Engineer: This site mixes greasy aromatic side chains with charged and polar ones, so a binder has to cover the former without stranding the latter away from water. The target is a nuclear transport factor 2 family protein from Sphingomonadales.

Target sequence: MSEETEICRIVDAVYAAISGPAGQGRDWDAMRALYLPHARLTAIRADGIESCTLEEYIAAKRDFLVANGFSEGTLVNRVLVYGGIAHVWSSYSGNWTEPDGTTGGTRGINSFQLMRQADGSWRVLSLLWQVEQPDIPLPADMEASR

Starting binder, 76 residues: GTVVTLYHPHYELDDSGRKVLVGYFSLEDDDGNITPVTAYLDEDENFSYESDEPVSDEDAKQMRSQLRFYDAGIPS

This is the structural model for those sequences.
């Protein structure tokens, strides 16, 4: 398996880790295994920056994620690798169904920085994302894989 | 079906100093008519909106849903 294929598998697993049907707990230990212990997760929002550790993210978000049916996945990944450094420019699509049947979706970009581990595996060091807005649309080449 | 688009979600303070999420929505019907709506979600998840035209219950639920998920900061 190529390094790029393995790195994309890790990114896909990051999205899968927060996905699941309403009422179902997630495997938070499997999620932790995808990240370095001191990794930073940072969202760019209209009124500022929300930045946290993975444990802070899980503590803040777990009840909301479990209460709703939520599914997130990759649209397009662009991978750069140099030695023990990887960067993935990843577009995503998320979809939810609230308990009352209301559905919705969102898209955005995740900027991943990953580090190679001594055993040859890869873990996330930093995740920076921004949700798509009408004045910041996804680039056409990030909407669908060719 | 109505296309519900959220613009410029942001936080404001109410008269009590509590945060309110504000969203500007564009509701586009099948004929291309656009109804602008300003919607609010407070810290207790009370939802309200201002519109010069009637807004269906379905569209109101969609606006609330989009604000709830924005406020949660979840998809990434």
């Amino acid at each position: 398996m190529s390094e790029e294929t393995e790195i994309c598998r890790i990114v896909d697993a990051v999205y899968a880790a927060i996905s699941g049907p309403a009422g179902q707990g997630r495997d938070w230990d499997a999620m932790r295994a995808l990240y370095l212990p001191h990794a930073r997760l940072t969202a760019i929002r209209a009124d500022g920056i929300e930045s946290c550790t993975l444990e802070e993210y899980i503590a803040a978000k777990r009840d909301f994620l479990v209460a709703n049916g939520f599914s997130e996945g990759t649209l397009v990944n662009r991978v750069l690798v140099y030695g023990g450094i990887a960067h993935v420019w990843s577009s995503y699509s998320g979809n939810w169904t609230e308990p009352d049947g209301t559905t919705g979706g969102t898209r955005g970009i995740n900027s991943f920085q990953l580090m190679r581990q001594a055993d040859g595996s890869w873990r996330v060091l930093s995740l920076l994302w921004q949700v798509e807005q009408p004045d910041i649309p996804l680039p056409a080449d990030m909407e669908a894989s060719r | 079906g109505t296309v519900v688009t959220l613009y410029h979600p942001h936080y404001e303070l109410d008269d009590s100093g509590r945060k309110v999420l504000v969203g500007y929505f564009s509701l586009e019907d099948d004929d291309g008519n656009i109804t602008p709506v300003t919607a609010y979600l407070d810290e207790d998840e009370n939802f309200s909106y201002e519109s010069d035209e009637p807004v269906s219950d379905e569209d109101a639920k969609q606006m609330r849903s989009q604000l709830r998920f924005y406020d949660a900061g979840i998809p990434s």

Analyst: Every structure and outcome here is a computed prediction, and none comes from an assay. Each variant is compared with the parent, the best design up to that point.

Engineer: Take R to K at position 68, in the binder's helix. The arginine forms a salt bridge with the target's E98.

Analyst: Predicted binding is unchanged, so the parent stays. Lysine keeps the bridge, rests against target F64 and hydrogen-bonds to target N68. Either positive side chain seems to serve.

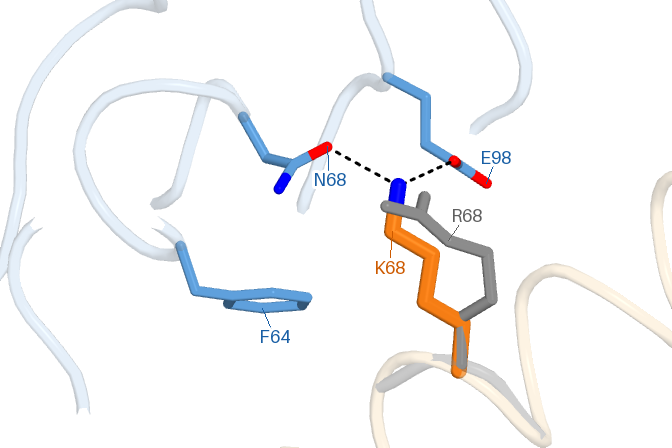
R to K at position 68 beside target F64, N68 and E98, with the old side chain gray, the new one orange and target residues blue. Dashes in these pictures mark polar contacts in a single prediction; the text follows the consensus of the predictions, so the two can differ.

Engineer: What about Y to K at position 11? This strand tyrosine hydrogen-bonds to target R45 and lies against D47, which its backbone also bonds.

Analyst: It scores level with the parent and is not kept. Lysine retains only the backbone bond to D47, while binder D71 gains one to R45. The ring appears dispensable.

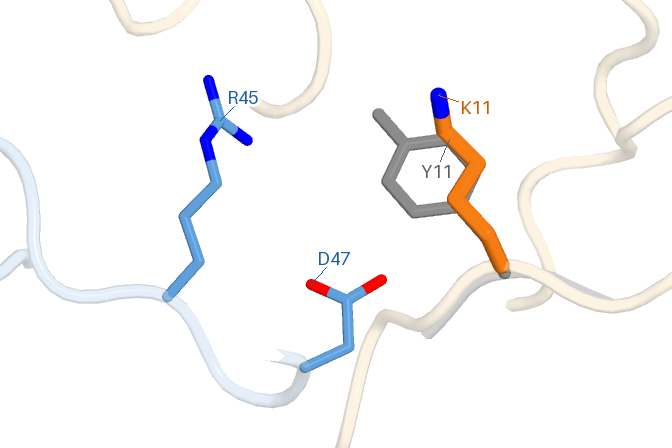
Y to K at position 11, with target R45 and D47.

Engineer: Now Y to N at position 7, S to F at position 65 and S to Q at position 76. In the parent, Y7 leans on target P134, S65 hydrogen-bonds to W96 and E98, and the backbone of S76 bonds to E72.

Analyst: Predicted binding is sharply reduced, and the binder has no reliable placement. Phenylalanine cannot make serine's side-chain hydrogen bonds, a possible cause, but the three swaps cannot be separated.

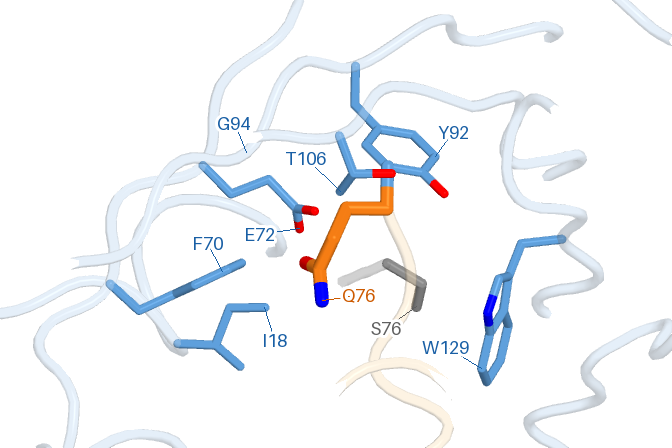
S to Q at position 76, with target residues including F70, E72, Y92 and W129.

Engineer: And Y to F at position 40, Q to M at position 62 and P to H at position 75? Y40 has no lasting target contact, Q62 bonds to the backbone of target T103, and P75 grazes E72 and W129.

Analyst: This is predicted to bind better and becomes the parent. Binder H75 settles against target F70, Y92, T106 and V131, with a backbone bond to W129, and binder Q66 now meets W96. F40 stays uninvolved, and M62 only brushes target T102. Histidine filling an aromatic pocket is the likeliest explanation, though it is not isolated.

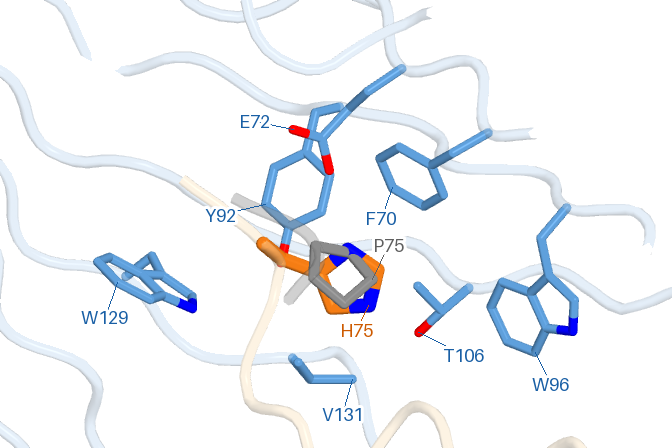
P to H at position 75, with target residues including F70, Y92, T106, W129 and V131.

Engineer: Consider Q to N at position 66 with I to R at position 74. Q66 touches target W96 and bonds to the backbone of G105. I74 nestles among target K61, F64, L65 and F70, its backbone bonded to Y57.

Analyst: The pair scores far below the parent, with no dependable docking. Putting a charge in that largely hydrophobic patch beside a lysine is probably costly, though the shorter asparagine may contribute.

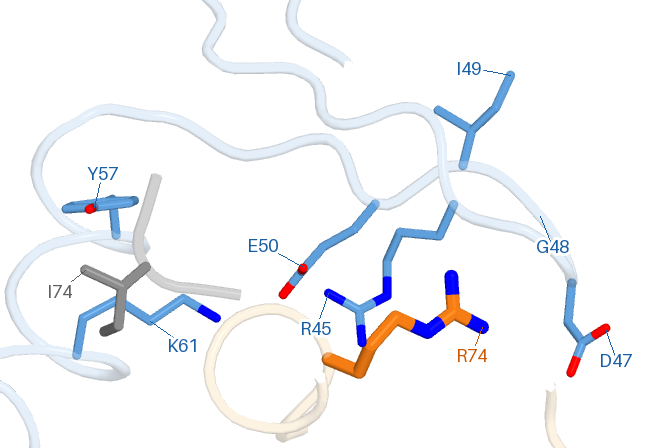
I to R at position 74, with the variant overlaid on the parent's pose, near target R45, E50, Y57 and K61.

Engineer: How about L to I at position 6, Y to W at position 11 and R to I at position 68? L6 skims target Q133 and P134, Y11 bonds to R45 and D47, and R68 pairs with E98.

Analyst: Predicted binding holds steady, and so does the parent. I6 remains marginal, W11 lies against target R45 and D47, I68 meets F64, and H75 adds I18. The salt bridge seems optional, at least in this combination.

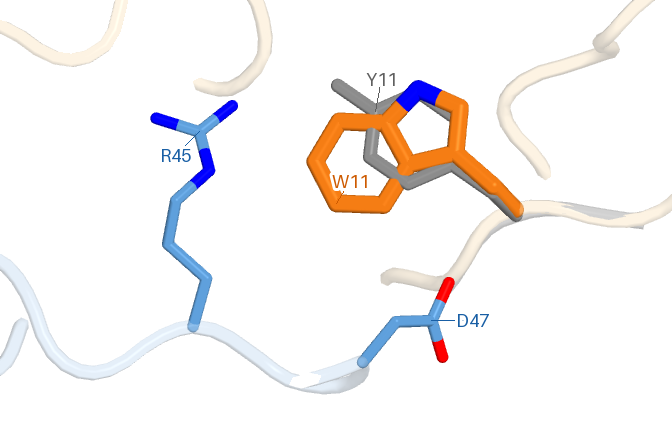
Y to W at position 11, with target R45 and D47.

Engineer: Then F to L at position 69 and Y to Q at position 70. F69 sits against target F64, N68, W96 and E98, while Y70 hydrogen-bonds with R45 and A46.

Analyst: Together they are predicted to impair binding severely, and no trustworthy pose emerges. Losing two neighbouring rings may leave the helix too little surface to seat itself, but either swap could be responsible.

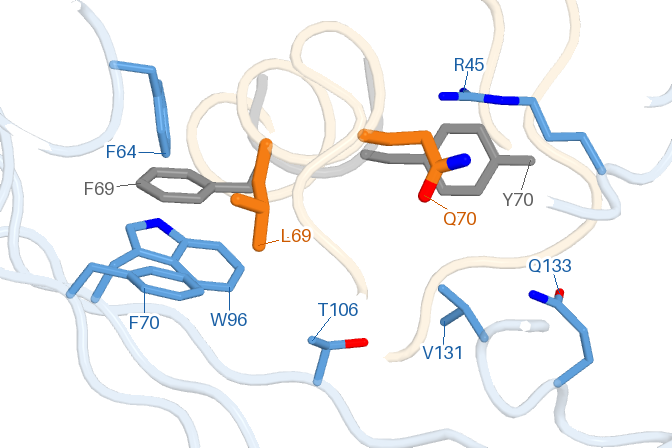
F to L at position 69 and Y to Q at position 70, with target residues including R45, F64, F70 and W96.

Engineer: What of K to A at position 61 and Q to L at position 66? The binder's K61 just reaches target D100 and T102. Q66 has its contact with W96 and its bond to G105.

Analyst: That variant is predicted to bind much worse. L66 still touches target W96, A61 brushes T102, and binder F69 adds F70. Leucine cannot bond to G105, and alanine removes a positive charge near D100. Either loss might matter.

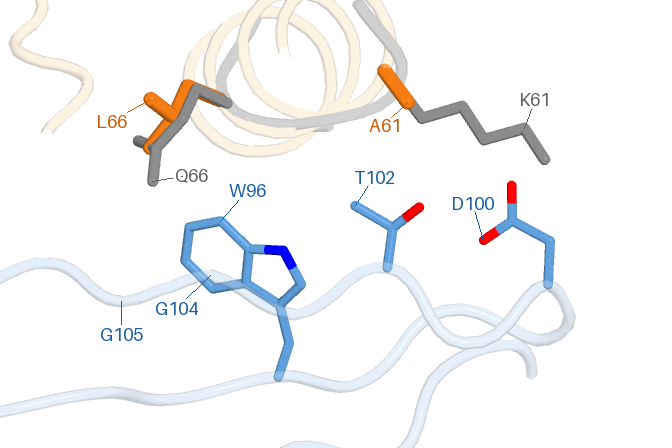
Q to L at position 66 and K to A at position 61, with target W96, D100, T102 and G105.

Engineer: Take G to Q at position 73. This loop glycine makes only glancing contact with target R45, Y57, K61 and W129.

Analyst: Predicted binding is improved, and this is the new parent. Glutamine lies along target A43 and R45 and hydrogen-bonds to W129. Binder D71 gains a salt bridge to R45, although Y70 loses its backbone bond there. The swap stands alone, so the credit is its own, probably for filling empty space with a side chain that finds a polar partner.

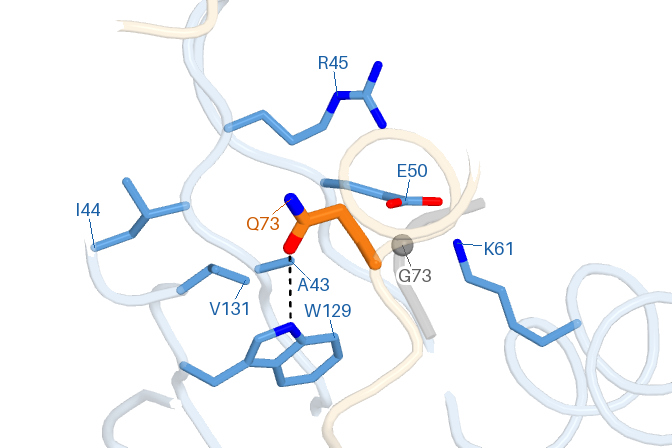
G to Q at position 73, with target residues including A43, R45 and W129.

Engineer: Now L to I at position 6, K to Y at position 61 and H to M at position 75. L6 and K61 are peripheral. H75 contacts target F70, E72, Y92, T106 and W129, with hydrogen bonds to E72 and N110.

Analyst: Predicted binding is greatly reduced. I6 and Y61 stay at the margin, while M75 moves to target V14, L41, Y57, L127 and W129, and binder S76 loses its contact with Y57. Abandoning the histidine's pocket plausibly outweighs the new greasy contacts, though the other swaps may share the blame.

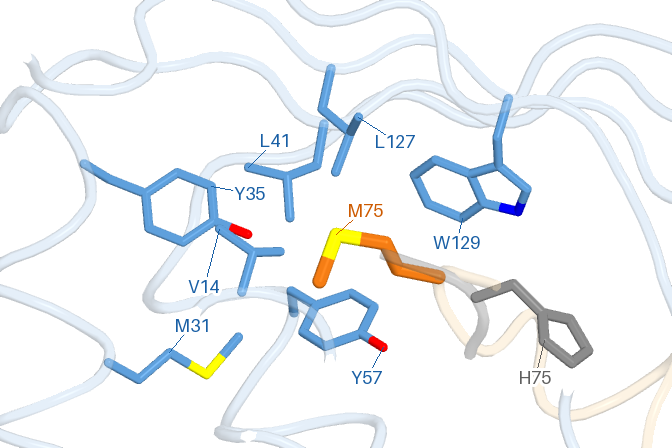
H to M at position 75, with target residues including V14, L41, Y57, L127 and W129.

Engineer: And F to W at position 69 with D to N at position 71? F69 covers target F64, N68, W96 and E98. D71 holds R45 through a salt bridge and a backbone bond.

Analyst: The pair scores above the parent and replaces it. W69 reaches target F70 alongside F64, N68 and W96, and hydrogen-bonds to E98. N71 keeps the backbone bond to R45 and trades the bridge for a hydrogen bond. Tryptophan's larger ring and NH donor may explain the gain, but asparagine could also help.

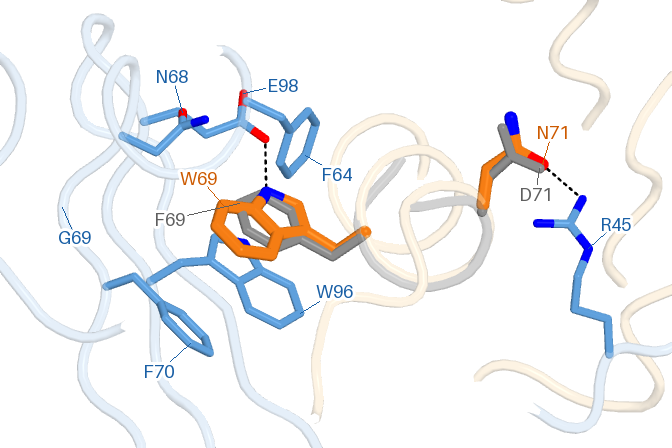
F to W at position 69 and D to N at position 71, with target residues including R45, F64, F70, W96 and E98.

Engineer: Consider H to Q at position 75 and S to W at position 76. H75 occupies the pocket around target Y92. S76 now hydrogen-bonds to Y57 and touches L127 and W129.

Analyst: These are predicted to impair binding heavily. W76 takes over the pocket of target F70, Y92, T106 and V131, Q75 turns toward I18 and Y57, and binder Q73 loses its bond to W129. The bulky terminal ring seems to rearrange the tail, so merely filling the pocket is not enough.

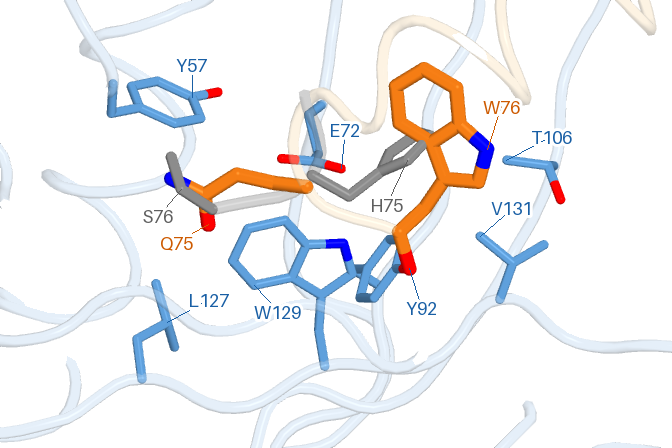
S to W at position 76 and H to Q at position 75, with the parent overlaid on the new pose, near target Y57, Y92, T106 and W129.

Engineer: What about K to R at position 61, where the binder's lysine grazes target D100 and T102?

Analyst: Predicted binding is much the same, so the lysine stays. Arginine keeps both the charge and those faint contacts, which probably explains the tie.

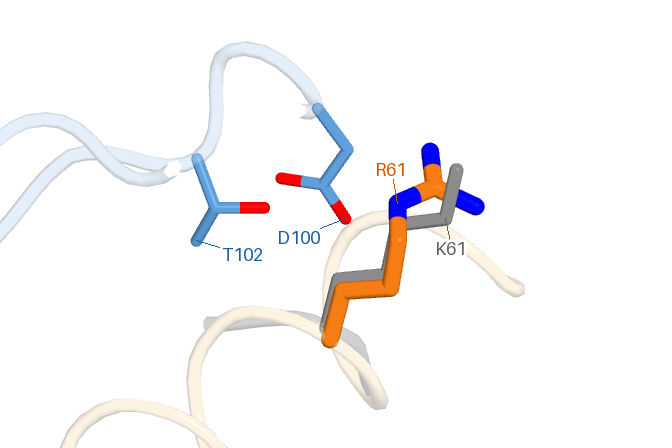
K to R at position 61, with target D100 and T102.

Engineer: Then Q to M at position 66 and H to V at position 75. Q66 rests on target W96, and H75 sits in its pocket, bonded to E72 and N110.

Analyst: This is predicted to bind worse. M66 hardly reaches target W96, and V75 keeps only Y92 and W129, without the hydrogen bonds. Valine looks too small and nonpolar here, though both positions lose contact.

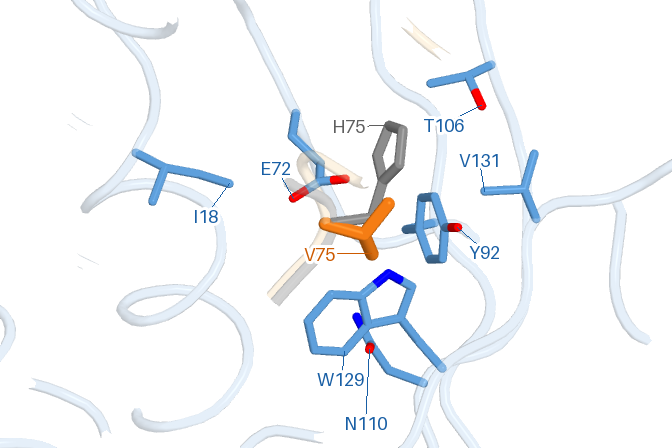
H to V at position 75, with target residues including E72, Y92, N110 and W129.

Engineer: How does P to S at position 9 fare? This loop proline lies against target Q133.

Analyst: It scores below the parent. Serine hydrogen-bonds to Q133 and binder Y11 regains contact with R45, so the contacts do not explain the drop. Proline's rigidity may help shape the loop.

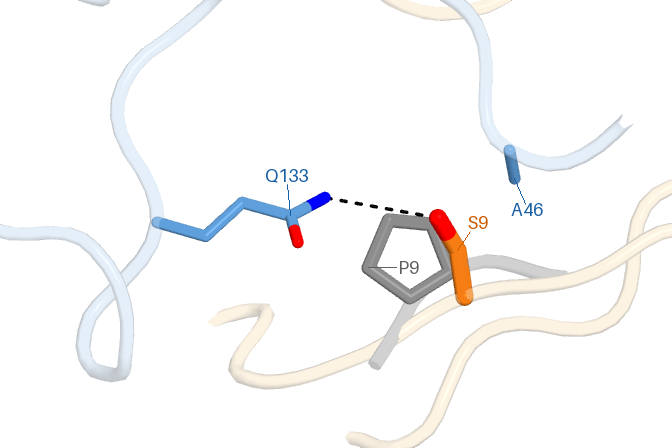
P to S at position 9, with target A46 and Q133.

Engineer: And L to M at position 6, where leucine only skims target P134?

Analyst: Predicted binding is unchanged, and the parent stands. Methionine is just as remote from P134, so it likely has little to act on.

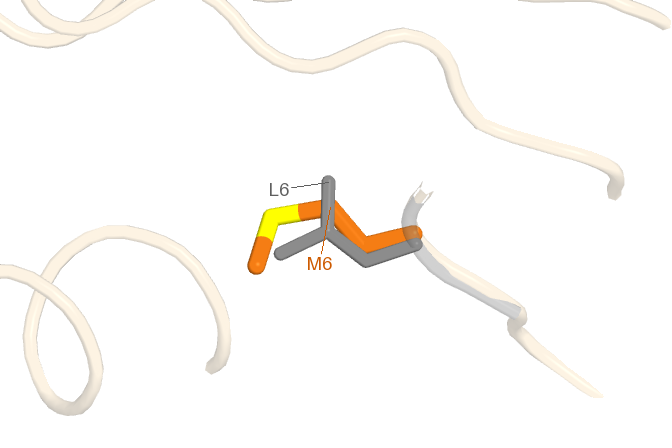
L to M at position 6, with no target residue near enough to draw.

Engineer: Take A to I at position 72 and I to F at position 74. A72 touches target F64 and bonds through its backbone to target K61. I74 fits against target K61, L65 and F70, with a backbone bond to Y57.

Analyst: The variant scores far below the parent, and the pose shifts. I72 keeps the alanine's contacts, but F74 leaves target L65 and F70 for E50, C52, Y57 and W129. Farther away, binder P9 loses Q133 and K19 loses its salt bridge to D47. The added bulk at one or both positions probably pushes the binder out of register.

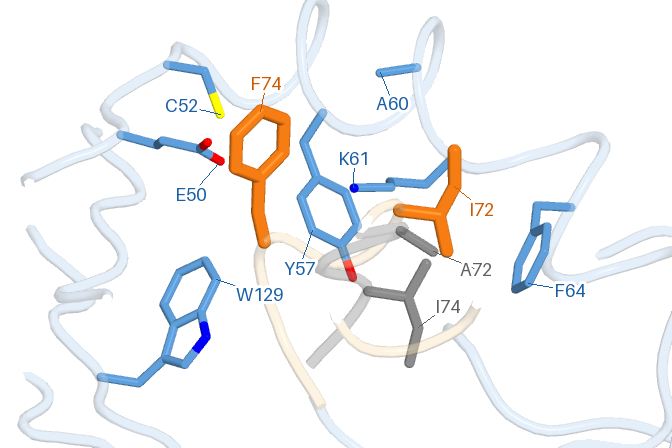
I to F at position 74 and A to I at position 72, with the parent overlaid on the new pose, near target E50, Y57, K61 and F64.

Engineer: Now K to F at position 61 and H to N at position 75. The lysine sits loosely by target D100 and T102, and the histidine spans F70, E72, Y92, T106 and W129.

Analyst: Predicted binding is reduced. F61 only brushes target T102. N75 still meets E72 and Y92 and bonds by its backbone to W129, but gives up F70 and T106. Polarity without the ring seems insufficient, although the lost charge at 61 may count too.

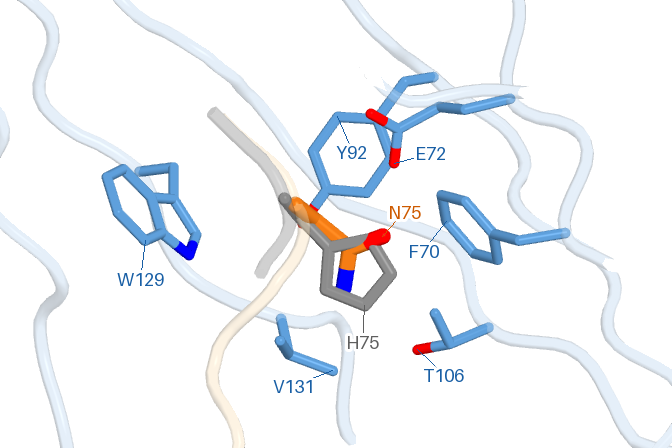
H to N at position 75, with target residues including F70, E72, Y92, T106 and W129.

Engineer: What of K to Y at position 19 and S to V at position 76? K19 forms a salt bridge with target D47, and S76 hydrogen-bonds to Y57 beside L127 and W129.

Analyst: They are predicted to impair binding. Y19 finds no stable partner. V76 keeps the serine's neighbours, adds target I18 and bonds by its backbone to N110, but loses the bond to Y57. Binder N71 also lets go of R45. The extra hydrophobic contact apparently fails to repay these polar losses.

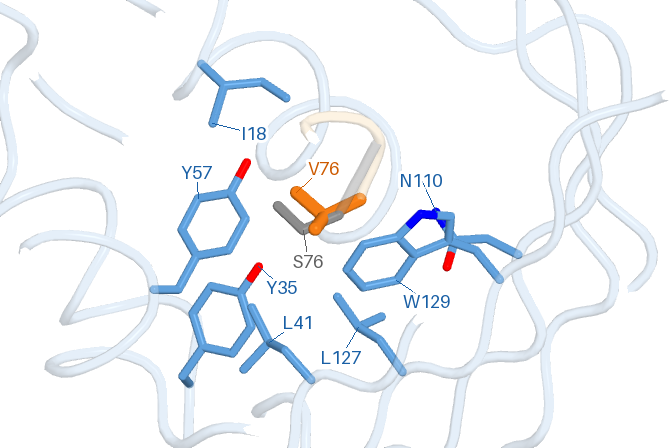
S to V at position 76, with target residues including I18, Y57, N110, L127 and W129.

Engineer: Which design comes out best overall?

Analyst: The current parent, carrying F40, M62, W69, N71, Q73 and H75. It is predicted to bind far better than the start, with a confidently modelled interface.

Its sequence: GTVVTLYHPHYELDDSGRKVLVGYFSLEDDDGNITPVTAFLDEDENFSYESDEPVSDEDAKMMRSQLRWYNAQIHS

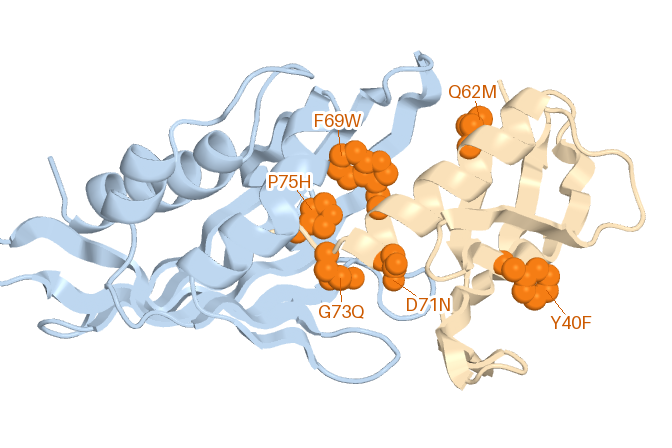
The whole final complex, with the target pale blue, the binder pale orange and side chains that differ from the start as orange spheres.

Engineer: So what does this target want from a binder?

Analyst: The predictions favor an interface carried by the end of the helix and the tail after it. They favor a large aromatic at 69, against target F64, F70 and W96, and glutamine at 73, bonding to W129. Position 74 suits a moderately sized hydrophobe, and 75 a histidine, whose ring fills the Y92 pocket while bonding to E72. Small residues fit at 72 and 76. Polar side chains at 65, 66 and 71 face target W96, E98 and R45, with support from proline at 9 and lysine at 19. Positions 6, 11 and 68 look tolerant.

The predictions argue against charge at 74, extra bulk at 72, 74 or 76, stripping the rings from 69 and 70, and replacing H75. Every variant without a positive charge at binder position 61 also scores lower. These warnings all rest on combined swaps, so the firmest single-position preferences are glutamine over glycine at 73 and proline over serine at 9.